# Designing a nanobody against an alkaline-shock protein

Our target was an alkaline-shock protein from Erysipelotrichaceae.

Target sequence: MAQEYIAMNTKEKGLVALSTEVFSSIAAVCVEEDQAVELADKKAFKNAIQSKVVNDRLHIIVNVKVKYNSNVPDVASNLQRKIYENIKHMCDIEPEEIDIRVIGFDFKE

Starting nanobody, numbered sequentially along the chain: DVQLQASGGGSVQAGGSLRLSCVASQNASSSLLAGWYRQVPGSQRERVALIVRDITNYAGSVEGRFTISRDNAKNSIYLQMNNLKPEDSAVYYCRAVGRRDYWGQGTQVTVSS

Every structure and change in binding you'll meet here was predicted by computation, and none was measured.

## 1. L33I

With L33I, in CDR1, the binder was expected to bind far more tightly. The starting design had no reliable pose, but now I33 nestled against target I26, V29, N86 and M90. Branching nearer the backbone presumably suited this largely hydrophobic patch. This became our baseline.

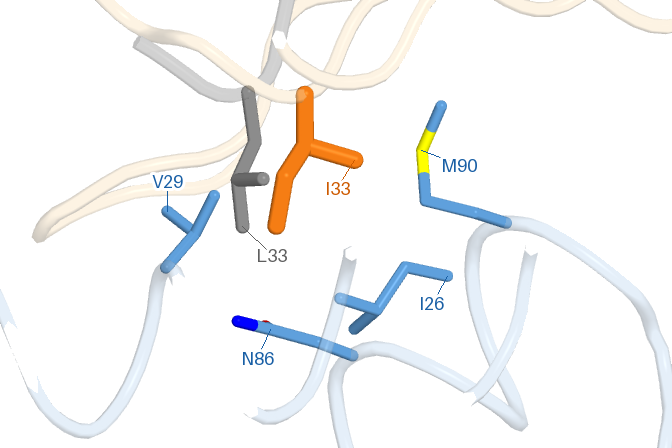
L33I beside target I26, V29, N86 and M90, with the old side chain gray, the new one orange and target residues blue. Throughout, dashed lines are the polar contacts of just the one model drawn; the discussion ignores those that don't recur across predictions.

## 2. I55Y

Once I55Y was introduced in CDR2, the predicted interaction weakened. Isoleucine had touched target E21 and V22. Tyrosine kept E21 and reached S25, F45 and K46, but left V22, so the ring may have been too bulky to sit there. We kept isoleucine.

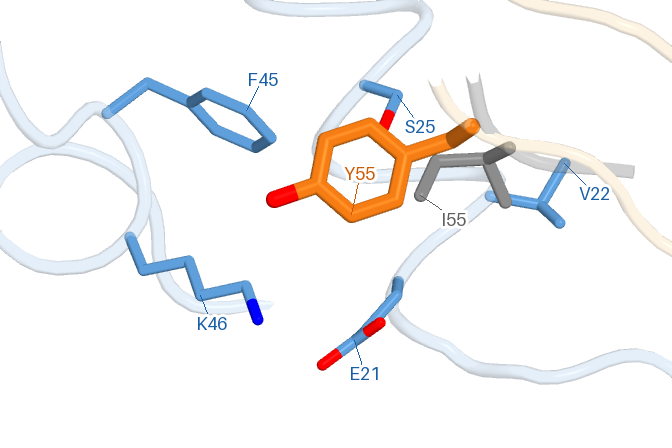
I55Y with target E21, V22, S25, F45 and K46.

## 3. R95Q

For the R95Q variant, the modelled interface was far worse. In CDR3, arginine had lain against target H89 and M90 and hydrogen-bonded to the H89 backbone. Shorter, neutral glutamine probably couldn't do both jobs, and no dependable pose emerged. Arginine stayed.

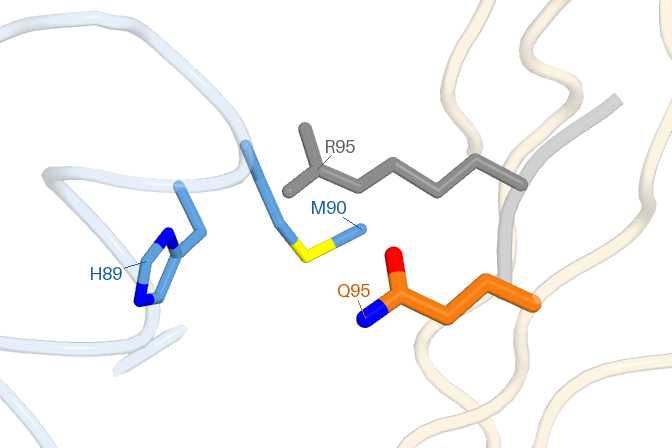
R95Q near target H89 and M90.

## 4. N57F

With N57F, in CDR2, we got weaker predicted binding. Asparagine had touched target L18 and V22 and hydrogen-bonded to the backbone of A17. Phenylalanine rested on E21 and V22, while binder R47 traded target L18 for C91. The ring cannot make that hydrogen bond, which may explain the loss. The baseline stood.

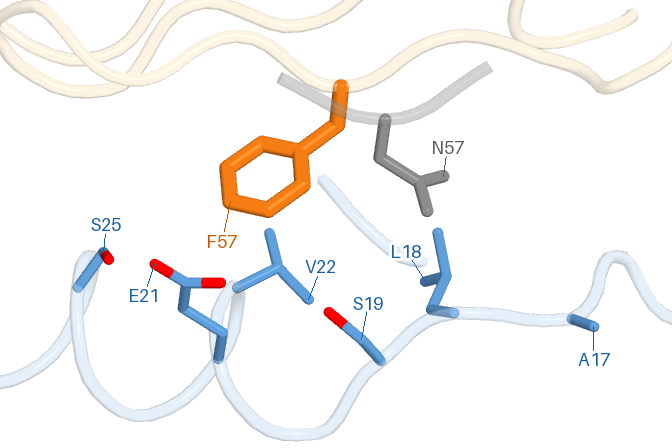
N57F with target A17, L18, E21 and V22.

## 5. V97L

Once V97L went into CDR3, the computed interaction strengthened. Valine had reached only target M90, whereas leucine also covered N86 and H89, so the extra length apparently helped. Binder Y37 also picked up target M90, and binder R47 target M8. We carried V97L forward.

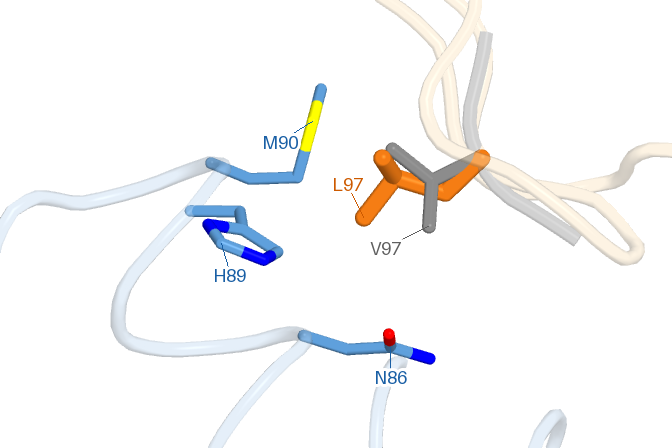
V97L against target N86, H89 and M90.

## 6. G35I

For G35I, in CDR1, predicted binding was much worse. Glycine had just grazed target M90, and with isoleucine the complex had no reliable pose. Perhaps there was no room for a large side chain. We kept glycine.

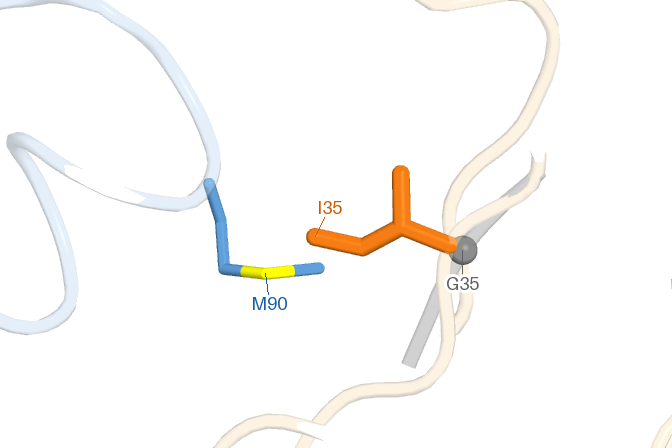
G35I, overlaid on the earlier design's pose, near target M90.

## 7. D101Y

With D101Y, in CDR3, the binder was expected to hold less tightly. Aspartate had brushed target H89, and tyrosine found no lasting partner. Binder R47 gained target C91, but binder I33, Y37 and I55 lost target N86, M90 and V22, respectively. That suggests an indirect disturbance of the fit. We dropped the mutation.

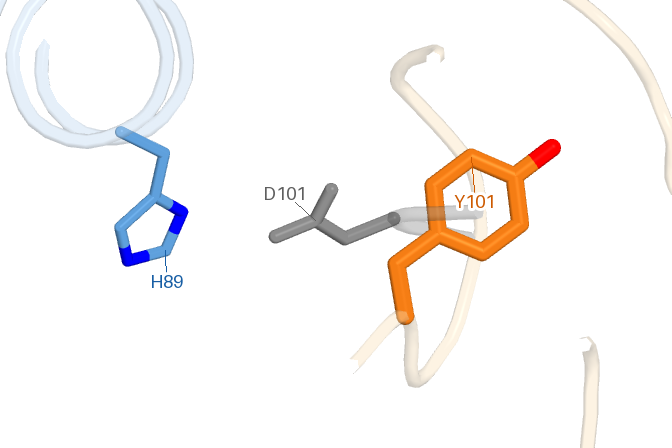
D101Y near target H89.

## 8. S30G

Once S30G was introduced in CDR1, the predicted interaction remained about the same. Serine had only skimmed target E33, and glycine made no consistent contact, so there was probably little to lose. The baseline kept serine.

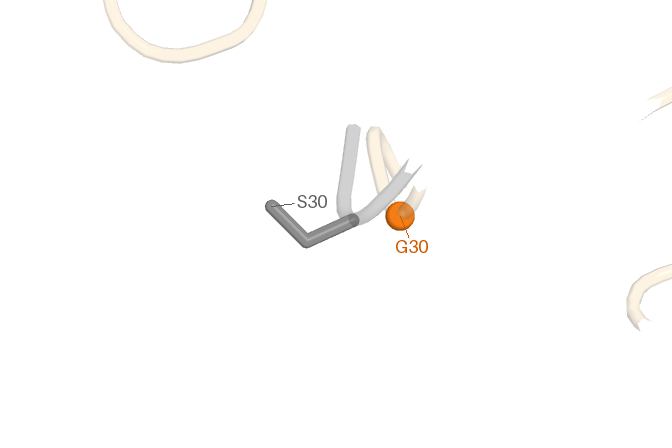
S30G, with no target residue close enough to draw.

## 9. L50V and R53S

For the CDR2 pair L50V and R53S, the modelled interface was far worse, with no trustworthy pose. Binder L50 had leaned on target M90, and binder R53 had formed a salt bridge with target E32. Shortening one and removing the other's charge could each have hurt, and this trial cannot separate them. We kept neither.

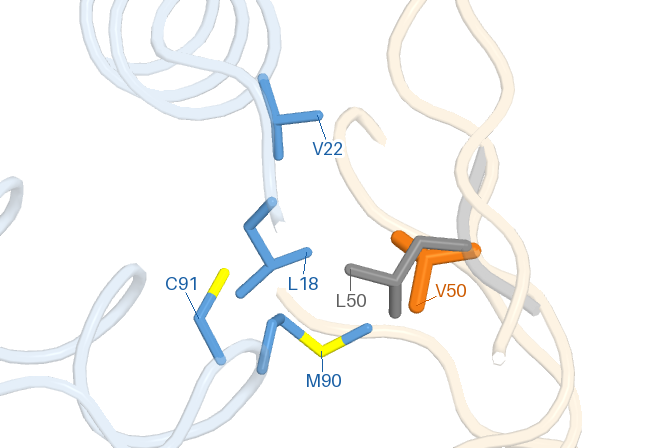
L50V, overlaid on the earlier design's pose, with target L18, V22, M90 and C91.

## 10. L32R

With L32R, in CDR1, the binder was predicted to bind more tightly. Like leucine, arginine lay against target V29, but its charged tip added a salt bridge to target E32, a plausible source of the gain. Binder R53 also gained target V29 and F45, binder R47 swapped target M8 for C91, and binder L50 left target M90. L32R joined the baseline.

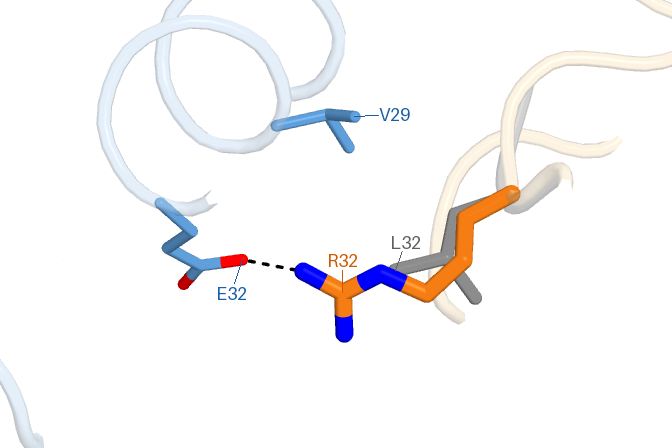
L32R with target V29 and E32.

## 11. V52I and R95Y

Once V52I and R95Y were introduced together, the computed interaction weakened sharply and the pose became uncertain. In CDR2, V52 had fitted against target S25 and I26, while binder R95 had held target H89 and M90. Remember that replacing R95 alone had already been costly, so we cannot judge V52I itself. Both were discarded.

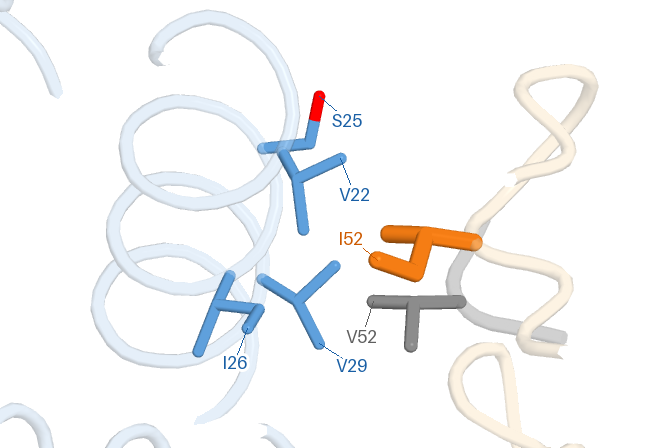
V52I with target V22, S25, I26 and V29.

## 12. R32I

For R32I, predicted binding was far worse. Isoleucine still touched target V29 but could not bridge to E32. Binder I33 also lost target N86, and binder R53 lost target V29, so the cost seemed to extend to the neighbors. Arginine remained.

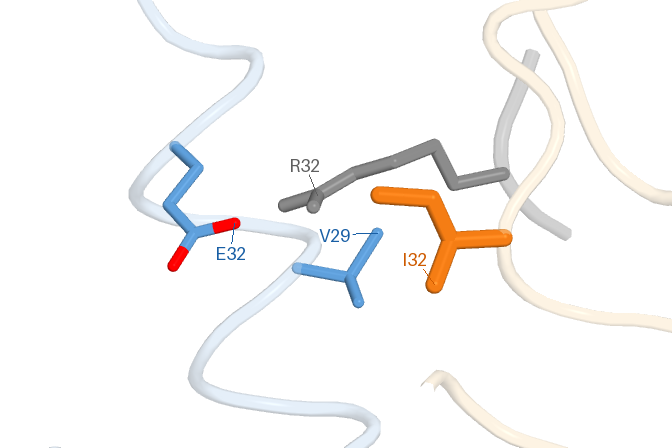
R32I with target V29 and E32.

## 13. R53H

With R53H, the binder was expected to bind much less tightly. Arginine had stretched across target V29 and F45 and paired with E32. Histidine merely grazed S25, V29 and E32, though binder L50 regained target M90. Shorter and mostly uncharged, histidine probably lacked both the reach and the attraction. We kept R53.

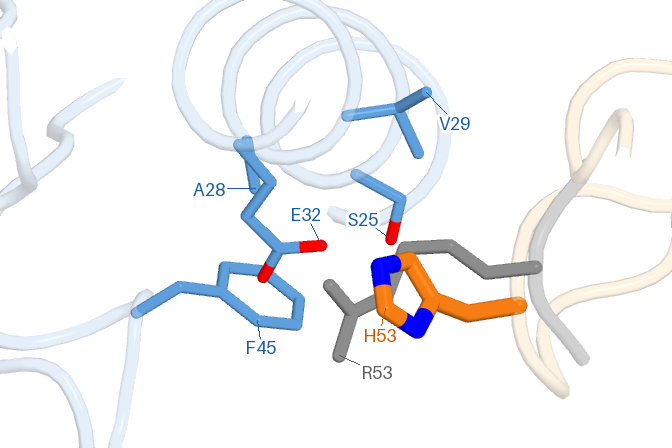
R53H with target S25, V29, E32 and F45.

## 14. L97W

Once L97W was introduced, the predicted interaction weakened greatly. Tryptophan kept leucine's contacts with target N86, H89 and M90 and even hydrogen-bonded to N86, while binder Y37 lost target M90. Those contacts hardly explain so large a drop, though the ring may have crowded the site. Leucine stayed.

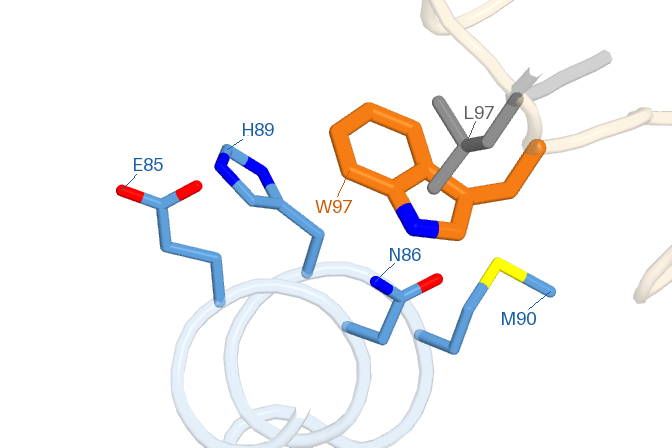
L97W with target E85, N86, H89 and M90.

## 15. R32N and R95H

For R32N with R95H, the modelled interface was far worse, and no convincing pose remained. We had removed both the arginine bridging to target E32 and the one bonding to the backbone of target H89. Either loss could have contributed. The baseline was unchanged.

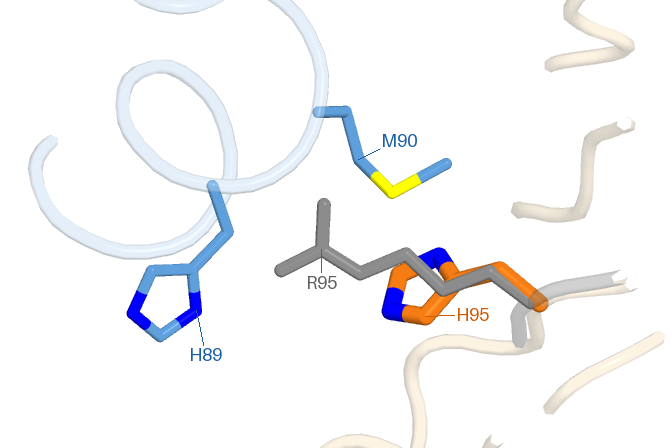
R95H, overlaid on the earlier design's pose, near target H89 and M90.

## 16. R32A

With R32A, expected binding was weaker. Alanine still touched target V29, but the salt bridge to E32 was gone. Binder L50 regained target M90, while binder Y37 lost it and binder R53 lost target F45. Again the charge seemed to matter, although these contacts don't explain why alanine cost less than isoleucine. We kept arginine.

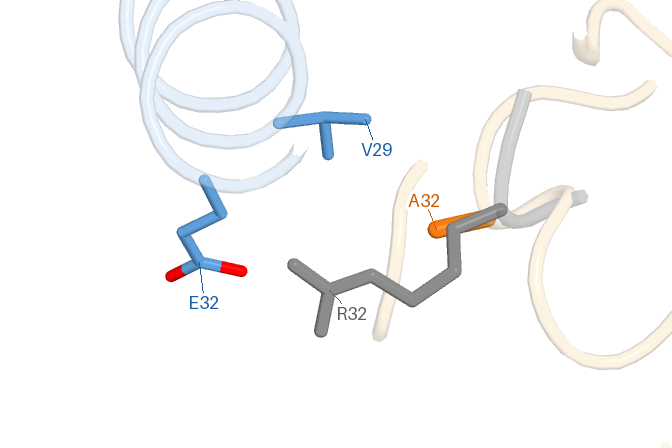
R32A with target V29 and E32.

## 17. A34G and V52T

Once A34G and V52T were introduced, the computed interaction weakened drastically, leaving no reliable pose. In CDR1, A34 had lightly touched target M90, and binder V52 had sat on target S25 and I26. Glycine may have loosened the backbone, or threonine's hydroxyl may have been unwelcome beside I26. Neither was tested alone or carried forward.

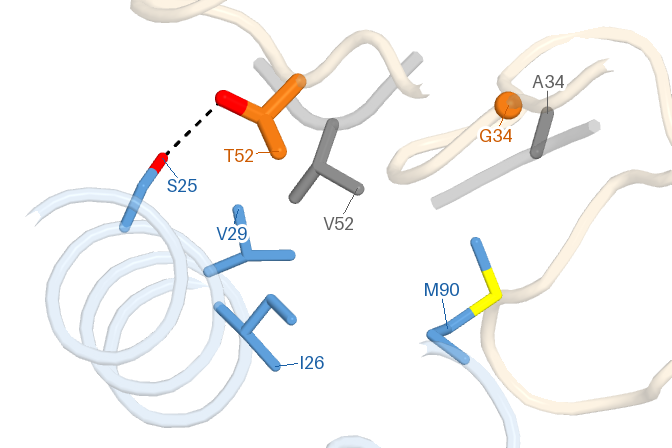
V52T and A34G with target S25, I26, V29 and M90.

## 18. S31L and I55V

For S31L with I55V, predicted binding was better. In CDR1, neither serine nor leucine at 31 made lasting contact. Binder I55 had by now settled on target E21 and S25, and valine added V22, while binder Y37 lost target M90. The smaller side chain may have fitted more snugly, but an indirect effect of L31 is possible too. Both entered the baseline.

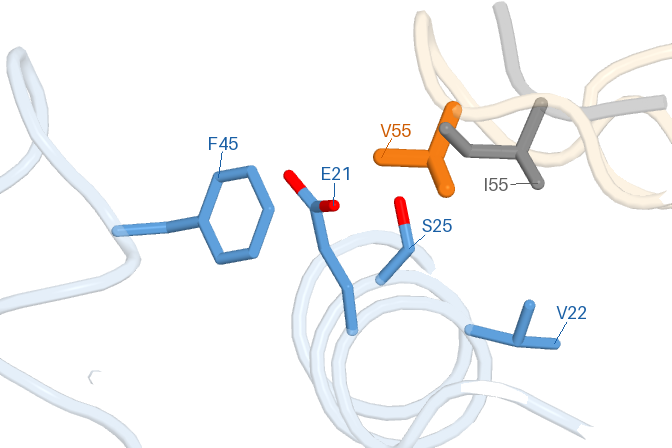
I55V with target E21, V22, S25 and F45.

## 19. R32Y

With R32Y, the binder was expected to bind less tightly. Tyrosine preserved the contact with target V29 but not the salt bridge to E32, once more pointing to the charge. Binder R47 gained a hydrogen bond to the backbone of target M90, while binder R53 lost target F45. We retained R32.

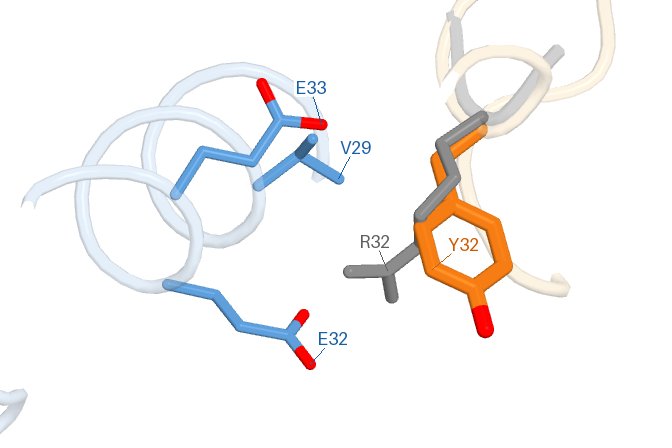
R32Y with target V29, E32 and E33.

## What this target wants

The best design came from trial 18 and carried S31L, L32R, L33I, I55V and V97L. It had a well-defined modelled interface and far better predicted binding than the start.

Final sequence: DVQLQASGGGSVQAGGSLRLSCVASQNASSLRIAGWYRQVPGSQRERVALIVRDVTNYAGSVEGRFTISRDNAKNSIYLQMNNLKPEDSAVYYCRALGRRDYWGQGTQVTVSS

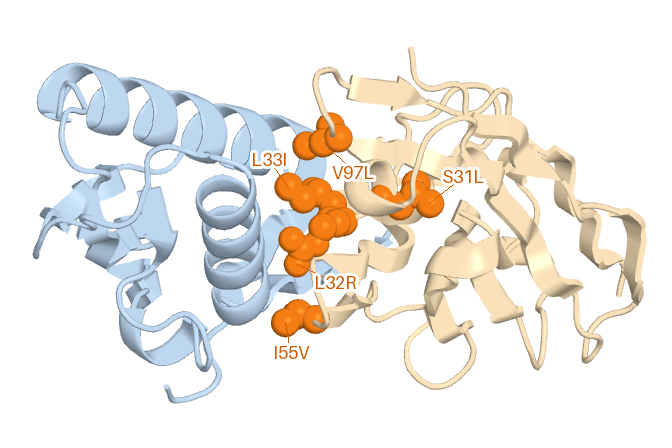
The final complex, with the target pale blue, the binder pale orange and side chains that differ from the start as orange spheres.

So what do the predictions favor? First, moderately sized hydrophobic side chains on the target's helices: binder I33 on V29, N86 and M90, binder L97 on N86, H89 and M90, binder V52 on S25 and I26, and binder V55 on E21, V22 and S25. The evidence for those valines is less direct.

Second, they favor arginines at binder positions 32 and 53, both pairing with target E32, and at 95, hydrogen-bonding to the backbone of target H89. Every replacement of these arginines lowered predicted binding.

Around that core, binder N57 rested on target L18 and V22, and the backbone of binder G98 hydrogen-bonded to target K82. The framework contributed too, though we never varied it: binder Y37 bonded to the backbone of target M90, and binder R47 to that of C91 while forming a salt bridge with D92.

Finally, the predictions argue against bulk at binder position 35 and aromatic rings at 32, 55, 57, 97 and 101. As tyrosine at 55 and tryptophan at 97 showed us, extra contacts need not mean a better predicted fit.